# Substitutions in a minibinder against a Bacteroidota acetyltransferase (GNAT) domain protein

Target sequence: MDIRPITTAEEESYRFVENLLTEAFPAHERRDLSQQRFHTDCHPLFKCHVIEEAGIPIGLLTFWDFAEFGYIEHFAIKSELRNHRYGERALKLLQWRIKKPIVVEVEHPDDETAERRIRFYERAGFRLCPFDYSQPPYREGDAPYPMRLMEYGDIAMETRYEAIKKRLYKEVYYVEIPPQE

Starting binder sequence: QKESKREEREQIKEATELLKSVKNKDEIIEVLEKMVKKYPGNPLFKFLLKMAKYMSEETAMEILKKFIEQ

Predicted structure:
């Protein structure tokens, strides 16, 4: 298994990632495709990966490589392959390579699908953080989305939550930091 | 549709030429504000302007380097 960084110049691999991204995530959970392409080719902290098994594309992982921690923005395996533990293997490989804490956003555990996703990350050594988190919208005029954060490794989330939130807001979502509530 | 995409690419090339001479983030923002006013139908310029306003000077200059090298 490999998690391979790509650019839009790798046309076959990028088409696979772009198609899976649009299939797996509703439009409000992702950027416009032109913005996604710009991040992929031009943003020094953003990494677009294809996940491959024996050279065959099976998934995607988009990742922000901050100095103190990594942030997973999008992670998906092809729907027909999800019961083969490819997601867990990919996440463990990422953890081994980057050797620093990782943050991910997850939906509130309001239904079985959301709870299953939380348990998936927990099996990979993530823990659910005790904070109500609002994901900024990707598009002006859209509402913030209620989410939770999960952490892998020692990021000291209980003391650093506000700093980590500010960083995600500014550097991933390009929004002003709202007045605290 | 094909003509609209060609126009957007030419507008991006115009912006790229102007950006080759900028020295700092404030100058990047000035060029992008001009491009947003000149080409309000090109969605990329508003996105780039938003990015430039919220990022550090160091990151903005690194992105600029990669953008020009395309």
């Amino acid at each position: 298994m490999d998690i391979r960084p790509i650019t839009t110049a790798e046309e076959e691999s990028y088409r696979f990632v772009e198609n899976l991204l649009t299939e797996a995530f509703p439009a409000h959970e992702r950027r416009d495709l032109s913005q996604q392409r710009f991040h992929t080719d031009c943003h020094p902290l953003f990494k677009c990966h294809v996940i491959e098994e024996a050279g065959i594309p099976i998934g995607l992982l988009t990742f922000w490589d901050f100095a103190e921690f990594g942030y997973i923005e999008h992670f998906a395996i092809k729907s027909e392959l999800r019961n083969h533990r490819y997601g867990e293997r990919a996440l463990k490989l990422l953890q081994w390579r980057i050797k620093k804490p990782i943050v991910v956003e997850v939906e509130h555990p309001d239904d079985e699908t959301a709870e299953r996703r939380i348990r998936f990350y927990e099996r990979a050594g993530f823990r659910l953080c005790p904070f109500d988190y609002s994901q900024p919208p990707y598009r002006e005029g859209d509402a913030p989305y209620p989410m939770r954060l999960m952490e892998y490794g020692d990021i000291a989330m209980e003391t650093r939550y506000e700093a980590i939130k500010k960083r995600l807001y500014k550097e991933v979502y390009y929004v002003e930091i709202p007045p605290q509530e | 549709q094909k003509e609209s995409k060609r126009e957007e690419r030419e507008q991006i090339k115009e912006a790229t030429e102007l950006l080759k001479s900028v020295k700092n983030k404030d100058e990047i923002i000035e060029v992008l504000e001009k491009m947003v006013k000149k080409y309000p139908g090109n969605p990329l310029f508003k996105f780039l302007l938003k990015m430039a306003k919220y990022m550090s000077e160091e990151t903005a200059m690194e992105i600029l380097k990669k953008f020009i090298e395309q």

All structures and binding outcomes described here were computational predictions, not assay measurements.

## Design 1

Modeling suggested that, upon M51→F and F67→I, the binder lost much affinity relative to the starting sequence, which remained the current lead. On binder helix 3, F51 kept the target's F38 and Y174 but exchanged H39 for H43. On helix 4, I67 only grazed the target's F38 and C42, where phenylalanine had packed. Binder Y54 also lost its hydrogen bond to the target's E176 backbone. A rigid ring at 51, a shorter side chain at 67, or both may have disturbed the fit.

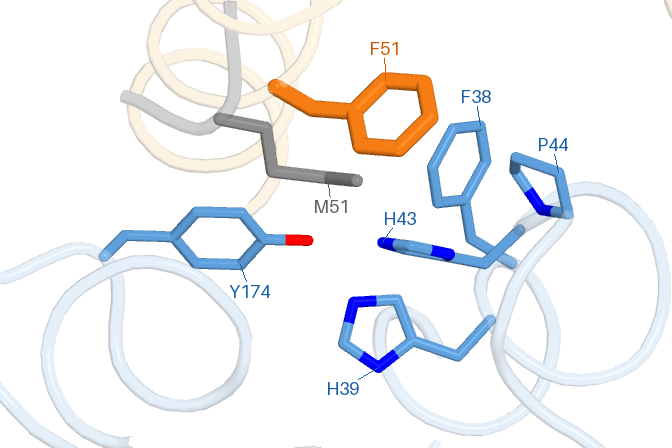
M51→F near target F38, H39, H43 and Y174, with the old side chain gray, the new one orange and target residues blue. Only one of the repeated predictions is pictured each time, with dashes for its possible hydrogen bonds; the description keeps to bonds found in a majority of the models.

## Design 2

Following K50→E and M51→L, the binder was predicted to bind far less tightly. K50 had rested against the target's Y174, whereas the shorter, acidic E50 found no stable partner. Branched L51 retained target F38 and Y174 but lost H39. As in design 1, binder K46 gained a salt bridge with target E140, which apparently could not offset the losses.

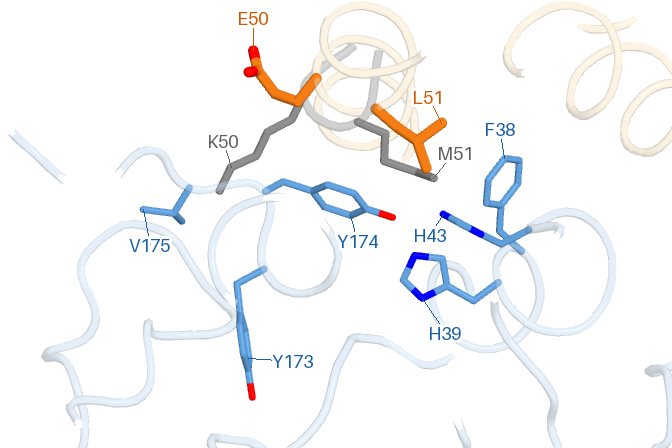
M51→L and K50→E near target F38, H39 and Y174.

## Design 3

Introducing L48→A and M51→R sharply lowered predicted affinity. Both original helix 3 residues had lain against the target's F38, and the altered binder could not be placed reliably. Removing hydrophobic surface while adding a charge beside that ring was a plausible cause, though no contacts were available to confirm it.

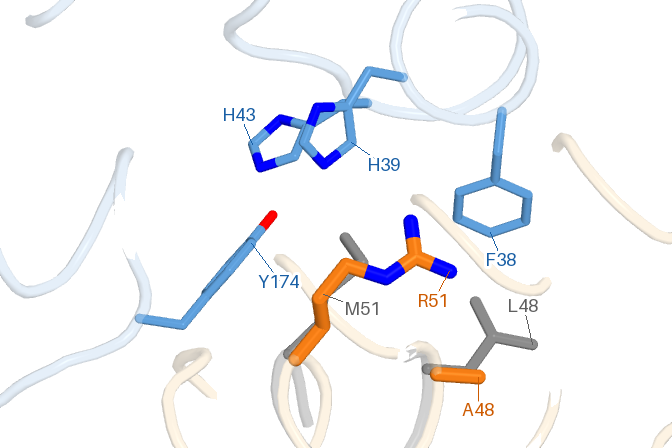
M51→R and L48→A near target F38, H39 and Y174.

## Design 4

For K66→E and F67→Y, the predicted outcome was a loss of affinity. Both helix 4 positions kept their partners on the target, C42 for residue 66 and F38 and C42 for residue 67, so the contacts did not explain the decline. The reversed charge or the cost of burying a hydroxyl may have contributed.

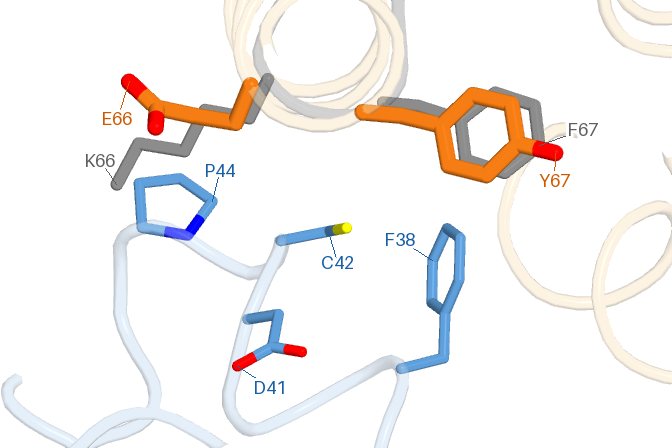
F67→Y and K66→E near target F38, D41 and C42.

## Design 5

Modeling suggested that, upon M51→F and Y54→A, the binder lost affinity. Y54, on helix 3, had covered the target's Y174, V175 and E176, while alanine merely brushed K170 and Y174. F51 again traded target H39 for H43, and binder E62 left target P44, as it had in design 1. That repetition hinted that bulk at 51 displaced helix 4.

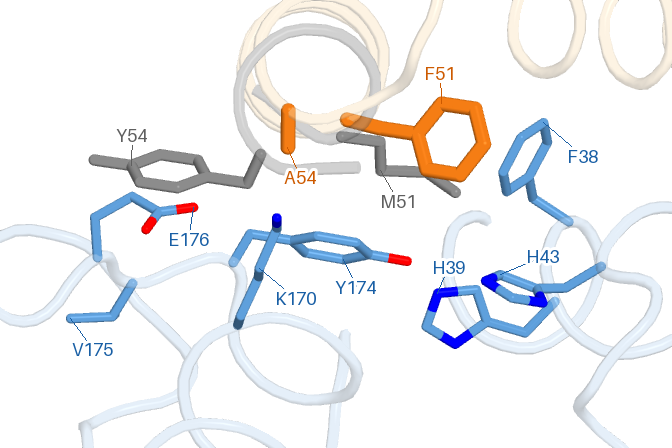
M51→F and Y54→A near target F38, H43, Y174, V175 and E176.

## Design 6

Following Y54→K and M55→R, much weaker binding was expected, and no reliable binding arrangement emerged. Y54's ring had packed along target residues 174 to 176, while M55, in the adjoining binder loop, had only skimmed target H43 and Y174. Flexible, positively charged side chains probably made poor replacements on this largely uncharged surface.

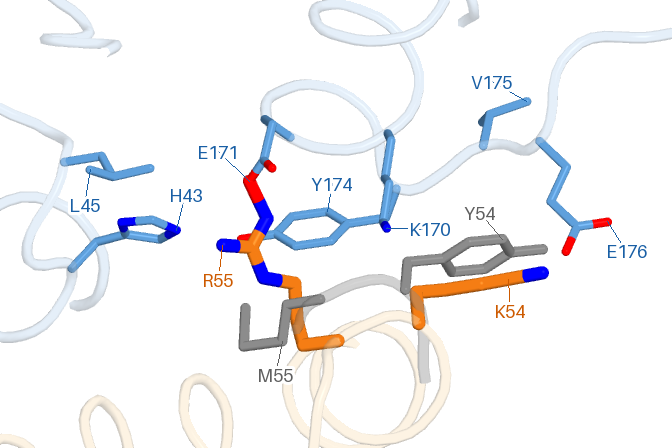
Y54→K and M55→R near target H43, K170, Y174 and E176.

## Design 7

Introducing F47→S and M55→Y greatly lowered predicted affinity, leaving the binder's placement uncertain. F47, on helix 3, had packed against the target's Q35, H39 and Y174, a span too wide for serine. Because M55 had made so little contact, losing F47 seemed the likelier cause, although the added tyrosine could also have interfered.

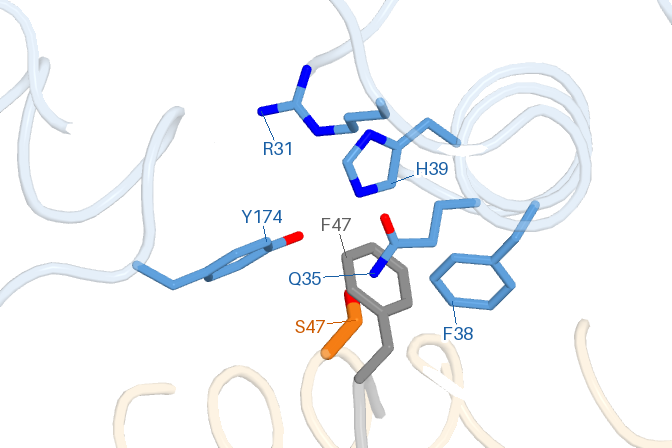
F47→S near target Q35, H39 and Y174.

## Design 8

For K50→V and I63→V, the prediction was essentially unchanged affinity, and neither substitution was kept. V50 still met the target's Y174, suggesting that this contact needed no positive charge. On helix 4, the smaller V63 held target F38 and C42 but released H43 and P44. Binder M55 settled against H43, perhaps compensating.

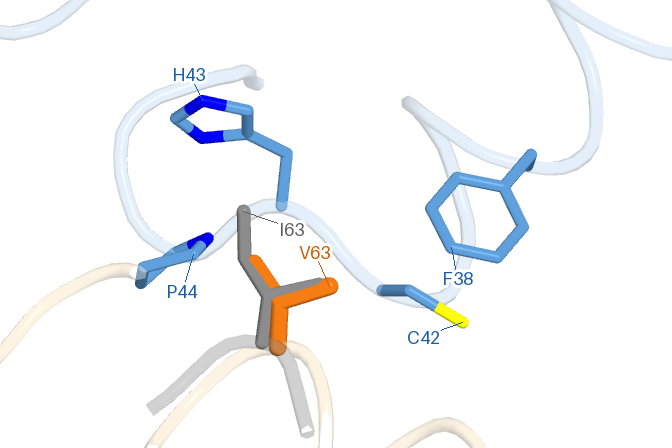
I63→V near target F38, C42, H43 and P44.

## Design 9

Modeling suggested that, upon F47→E and F67→Y, the binder lost a great deal of affinity. E47 kept the target's Q35 but gave up H39 and Y174, and its carboxylate lay near the like-charged D32. Binder Y54 lost its backbone hydrogen bond, while Y67 preserved phenylalanine's contacts. Since design 4 also carried Y67 and suffered less, lost packing and repulsion at 47 probably deepened the decline.

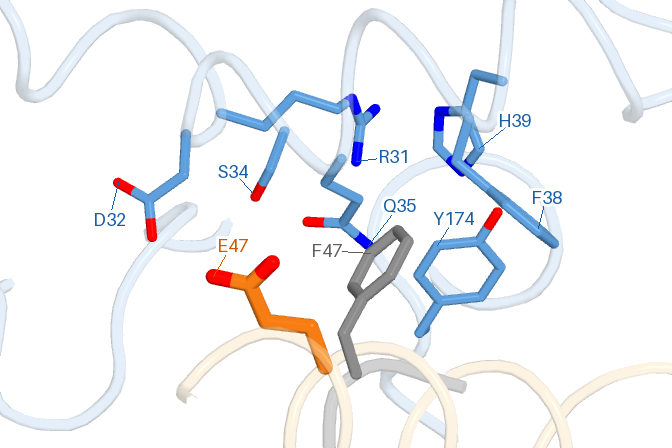
F47→E near target D32, Q35, H39 and Y174.

## Design 10

Following F47→H and Y54→N, the binder was expected to bind about as tightly as the current lead, which was retained. H47 kept a ring against the target's Q35 and Y174 and hydrogen-bonded to H39. N54 lost target V175 and E176 but contacted Y174 and hydrogen-bonded to its backbone. The new polar interactions may have balanced the reduced packing.

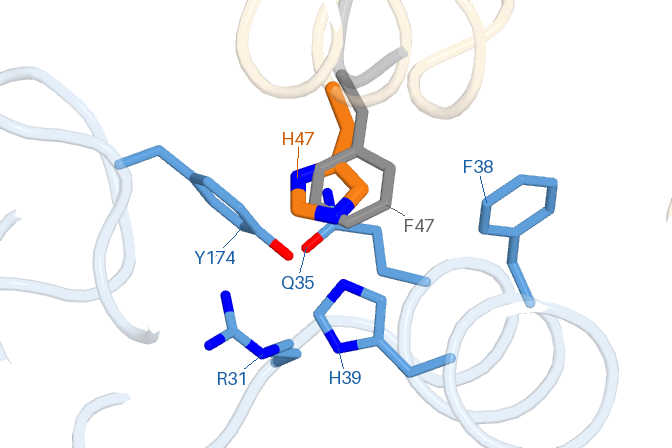
F47→H near target Q35, H39 and Y174.

## Design 11

Introducing M51→A and Y54→F raised predicted affinity, and this design became the current lead. A51 touched only the target's Y174, giving up F38 and H39. F54 lacked tyrosine's hydrogen bond to E176 but kept its packing partners and added target K170. Elsewhere, binder L44 reached target S34, and binder M55 met Y174. A small residue at 51 may have let helix 3 settle closer, though neither substitution was tested alone.

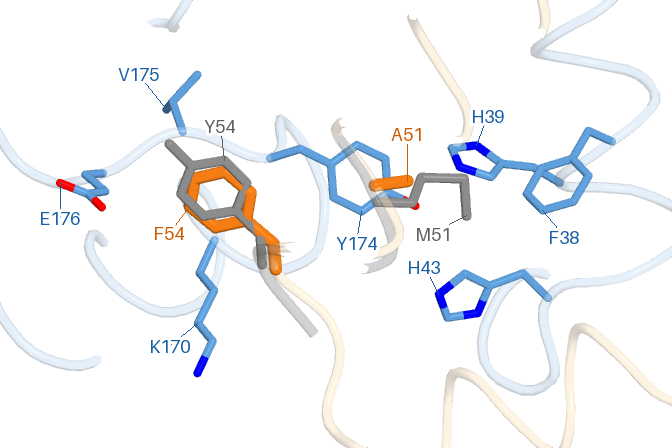
Y54→F and M51→A near target F38, K170, Y174, V175 and E176.

## Design 12

For L48→I and F67→L, predicted affinity was about level with the new lead, so neither was adopted. I48 packed against the target's F38 as leucine had. L67 kept target C42 but lost F38, while binder T59 gained target P44. These hydrophobic exchanges appeared tolerable, so an aromatic ring at 67 was apparently not essential.

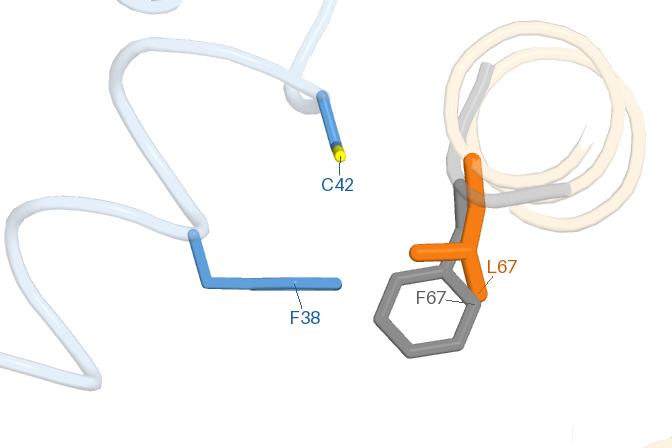
F67→L near target F38 and C42.

## Design 13

Modeling suggested that, upon K46→Y and K50→V, the binder lost much of its affinity. In the current lead, K46 on helix 3 formed a salt bridge with the target's E140, which tyrosine replaced with a hydrogen bond. V50 scarcely reached target Y174, where lysine had packed. Valine had been tolerated in design 8, which pointed toward the lost charge pair, although that comparison involved an earlier lead.

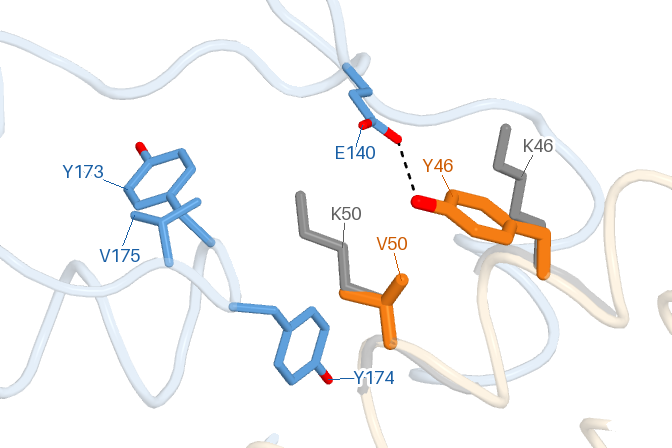
K50→V and K46→Y near target E140 and Y174.

## Design 14

Following K50→R and A51→S, binding was predicted to stay about as tight, and the current lead stood. R50 kept lysine's packing on the target's Y174, adding a hydrogen bond to its backbone and a salt bridge with E140. S51 touched Y174 as alanine had. The added bonds brought no net benefit, possibly because serine's polarity offset them.

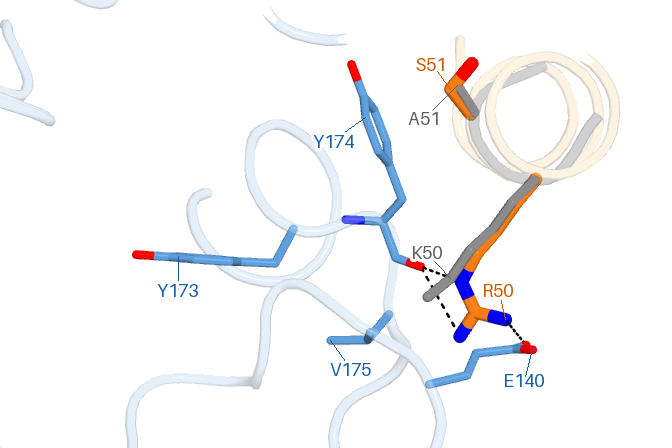
K50→R and A51→S near target E140 and Y174.

## Design 15

Introducing F47→Y and K66→R left predicted affinity about the same, and neither was carried forward. Y47 hydrogen-bonded to the target's R31 and H39 but lost the F38 contact that F47 made in the current lead. R66 kept target C42 and added P44, while binder L44 left target S34. Gains and losses apparently canceled.

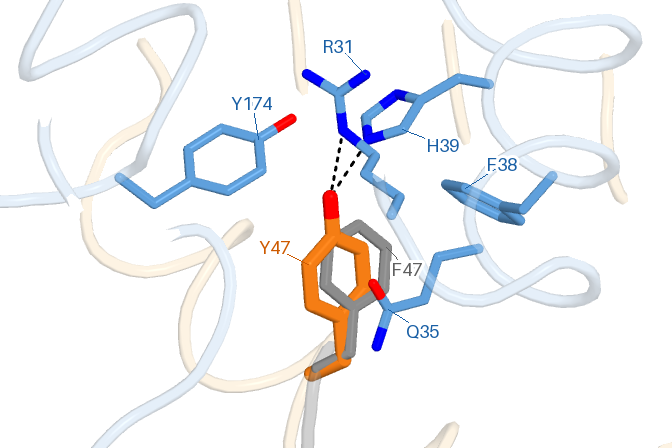
F47→Y near target R31, F38, H39 and Y174.

## Design 16

For F47→H and F67→V, the predicted outcome was a large loss of affinity. H47 hydrogen-bonded to the target's H39, as in design 10, but lacked F47's contact with F38. V67 held target F38 and lost C42. Histidine's earlier tolerance cast suspicion on valine, which, like isoleucine in design 1, branches near the backbone and may have fitted this helical site poorly.

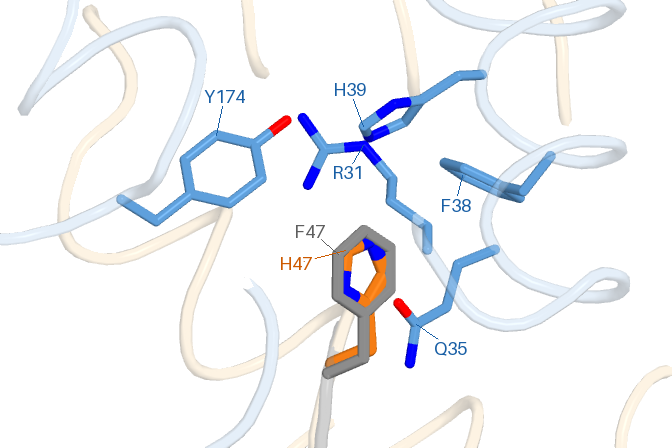
F47→H near target Q35, F38, H39 and Y174.

## Design 17

Modeling suggested that, upon K50→R and I63→T, the binder gained affinity, making this design the current lead. R50 packed on the target's Y174 and hydrogen-bonded to its backbone, this time without the E140 salt bridge. T63 retained target F38 and C42 but released H43 and P44, and binder T59 took up P44. Since neither R50 in design 14 nor a smaller residue 63 in design 8 had brought a gain, the benefit may have depended on the pairing or on threonine itself.

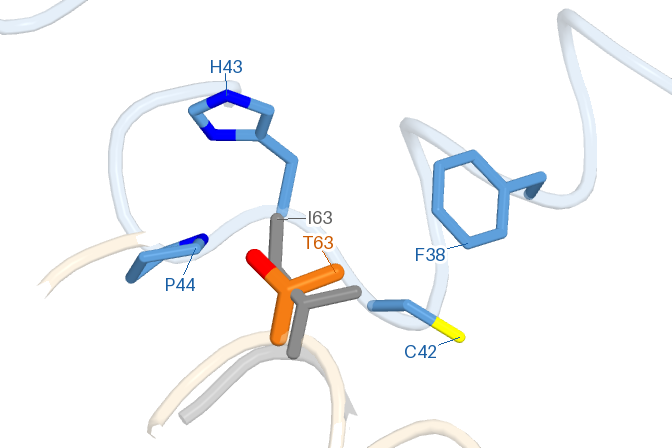
I63→T near target F38, C42, H43 and P44.

## Design 18

Following T59→V and E62→T, the binder was expected to bind about as tightly as the current lead, which was kept. Both helix 4 positions contacted the target's P44 before and after substitution. Packing against this proline seemed to require neither the hydroxyl at 59 nor the charge at 62.

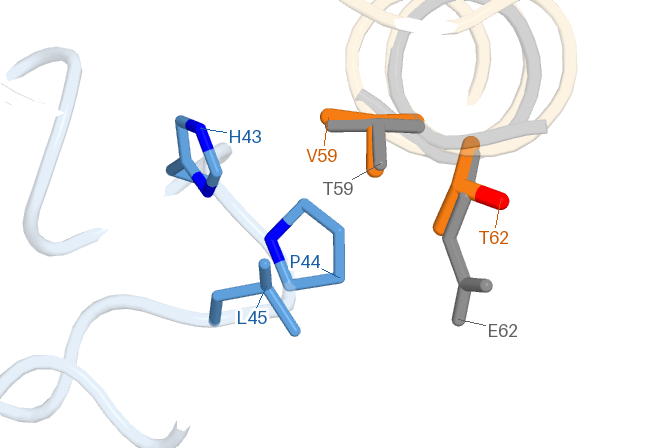
T59→V and E62→T near target H43, P44 and L45.

## The final binder and the target's preferences

Design 17 was the best overall, carrying M51→A and Y54→F from design 11 together with K50→R and I63→T. Its interface was modeled with confidence, and it was predicted to bind far better than the starting sequence.

Final binder sequence: QKESKREEREQIKEATELLKSVKNKDEIIEVLEKMVKKYPGNPLFKFLLRAAKFMSEETAMETLKKFIEQ

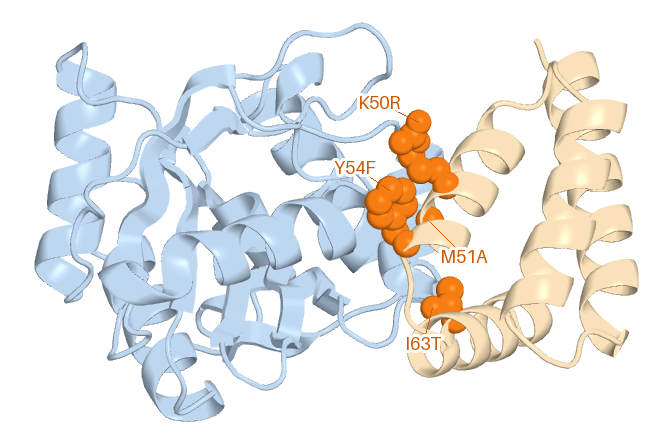
The final complex, with the target pale blue, the binder pale orange and side chains that differ from the start as orange spheres.

Although substitutions always came in pairs, the predictions favored a consistent arrangement around the target's F38 and Y174. On binder helix 3, they favored an aromatic ring at 47 spanning both, a hydrophobic residue at 48 against F38, and a small residue at 51. Arginine at 50 and phenylalanine at 54 completed the cover of Y174, with F54 extending to target K170, V175 and E176. Lysine at 46, near target E140, appeared worth keeping.

On binder helix 4, the predictions favored threonine at 63 and phenylalanine, or possibly leucine, at 67, facing target F38 and C42. Lysine or arginine suited 66, while 59 and 62 tolerated modest changes beside target P44.

The choices to avoid, each seen only in designs with weaker predicted binding, were glutamate at 47, 50 or 66; tyrosine at 46; serine at 47; alanine at 48; phenylalanine, leucine or arginine at 51; alanine or lysine at 54; arginine or tyrosine at 55; and isoleucine, valine or tyrosine at 67. Extra hydrogen bonds and salt bridges did not reliably improve predicted affinity, which seemed to depend more on side chains sized to fit around the target's aromatic rings.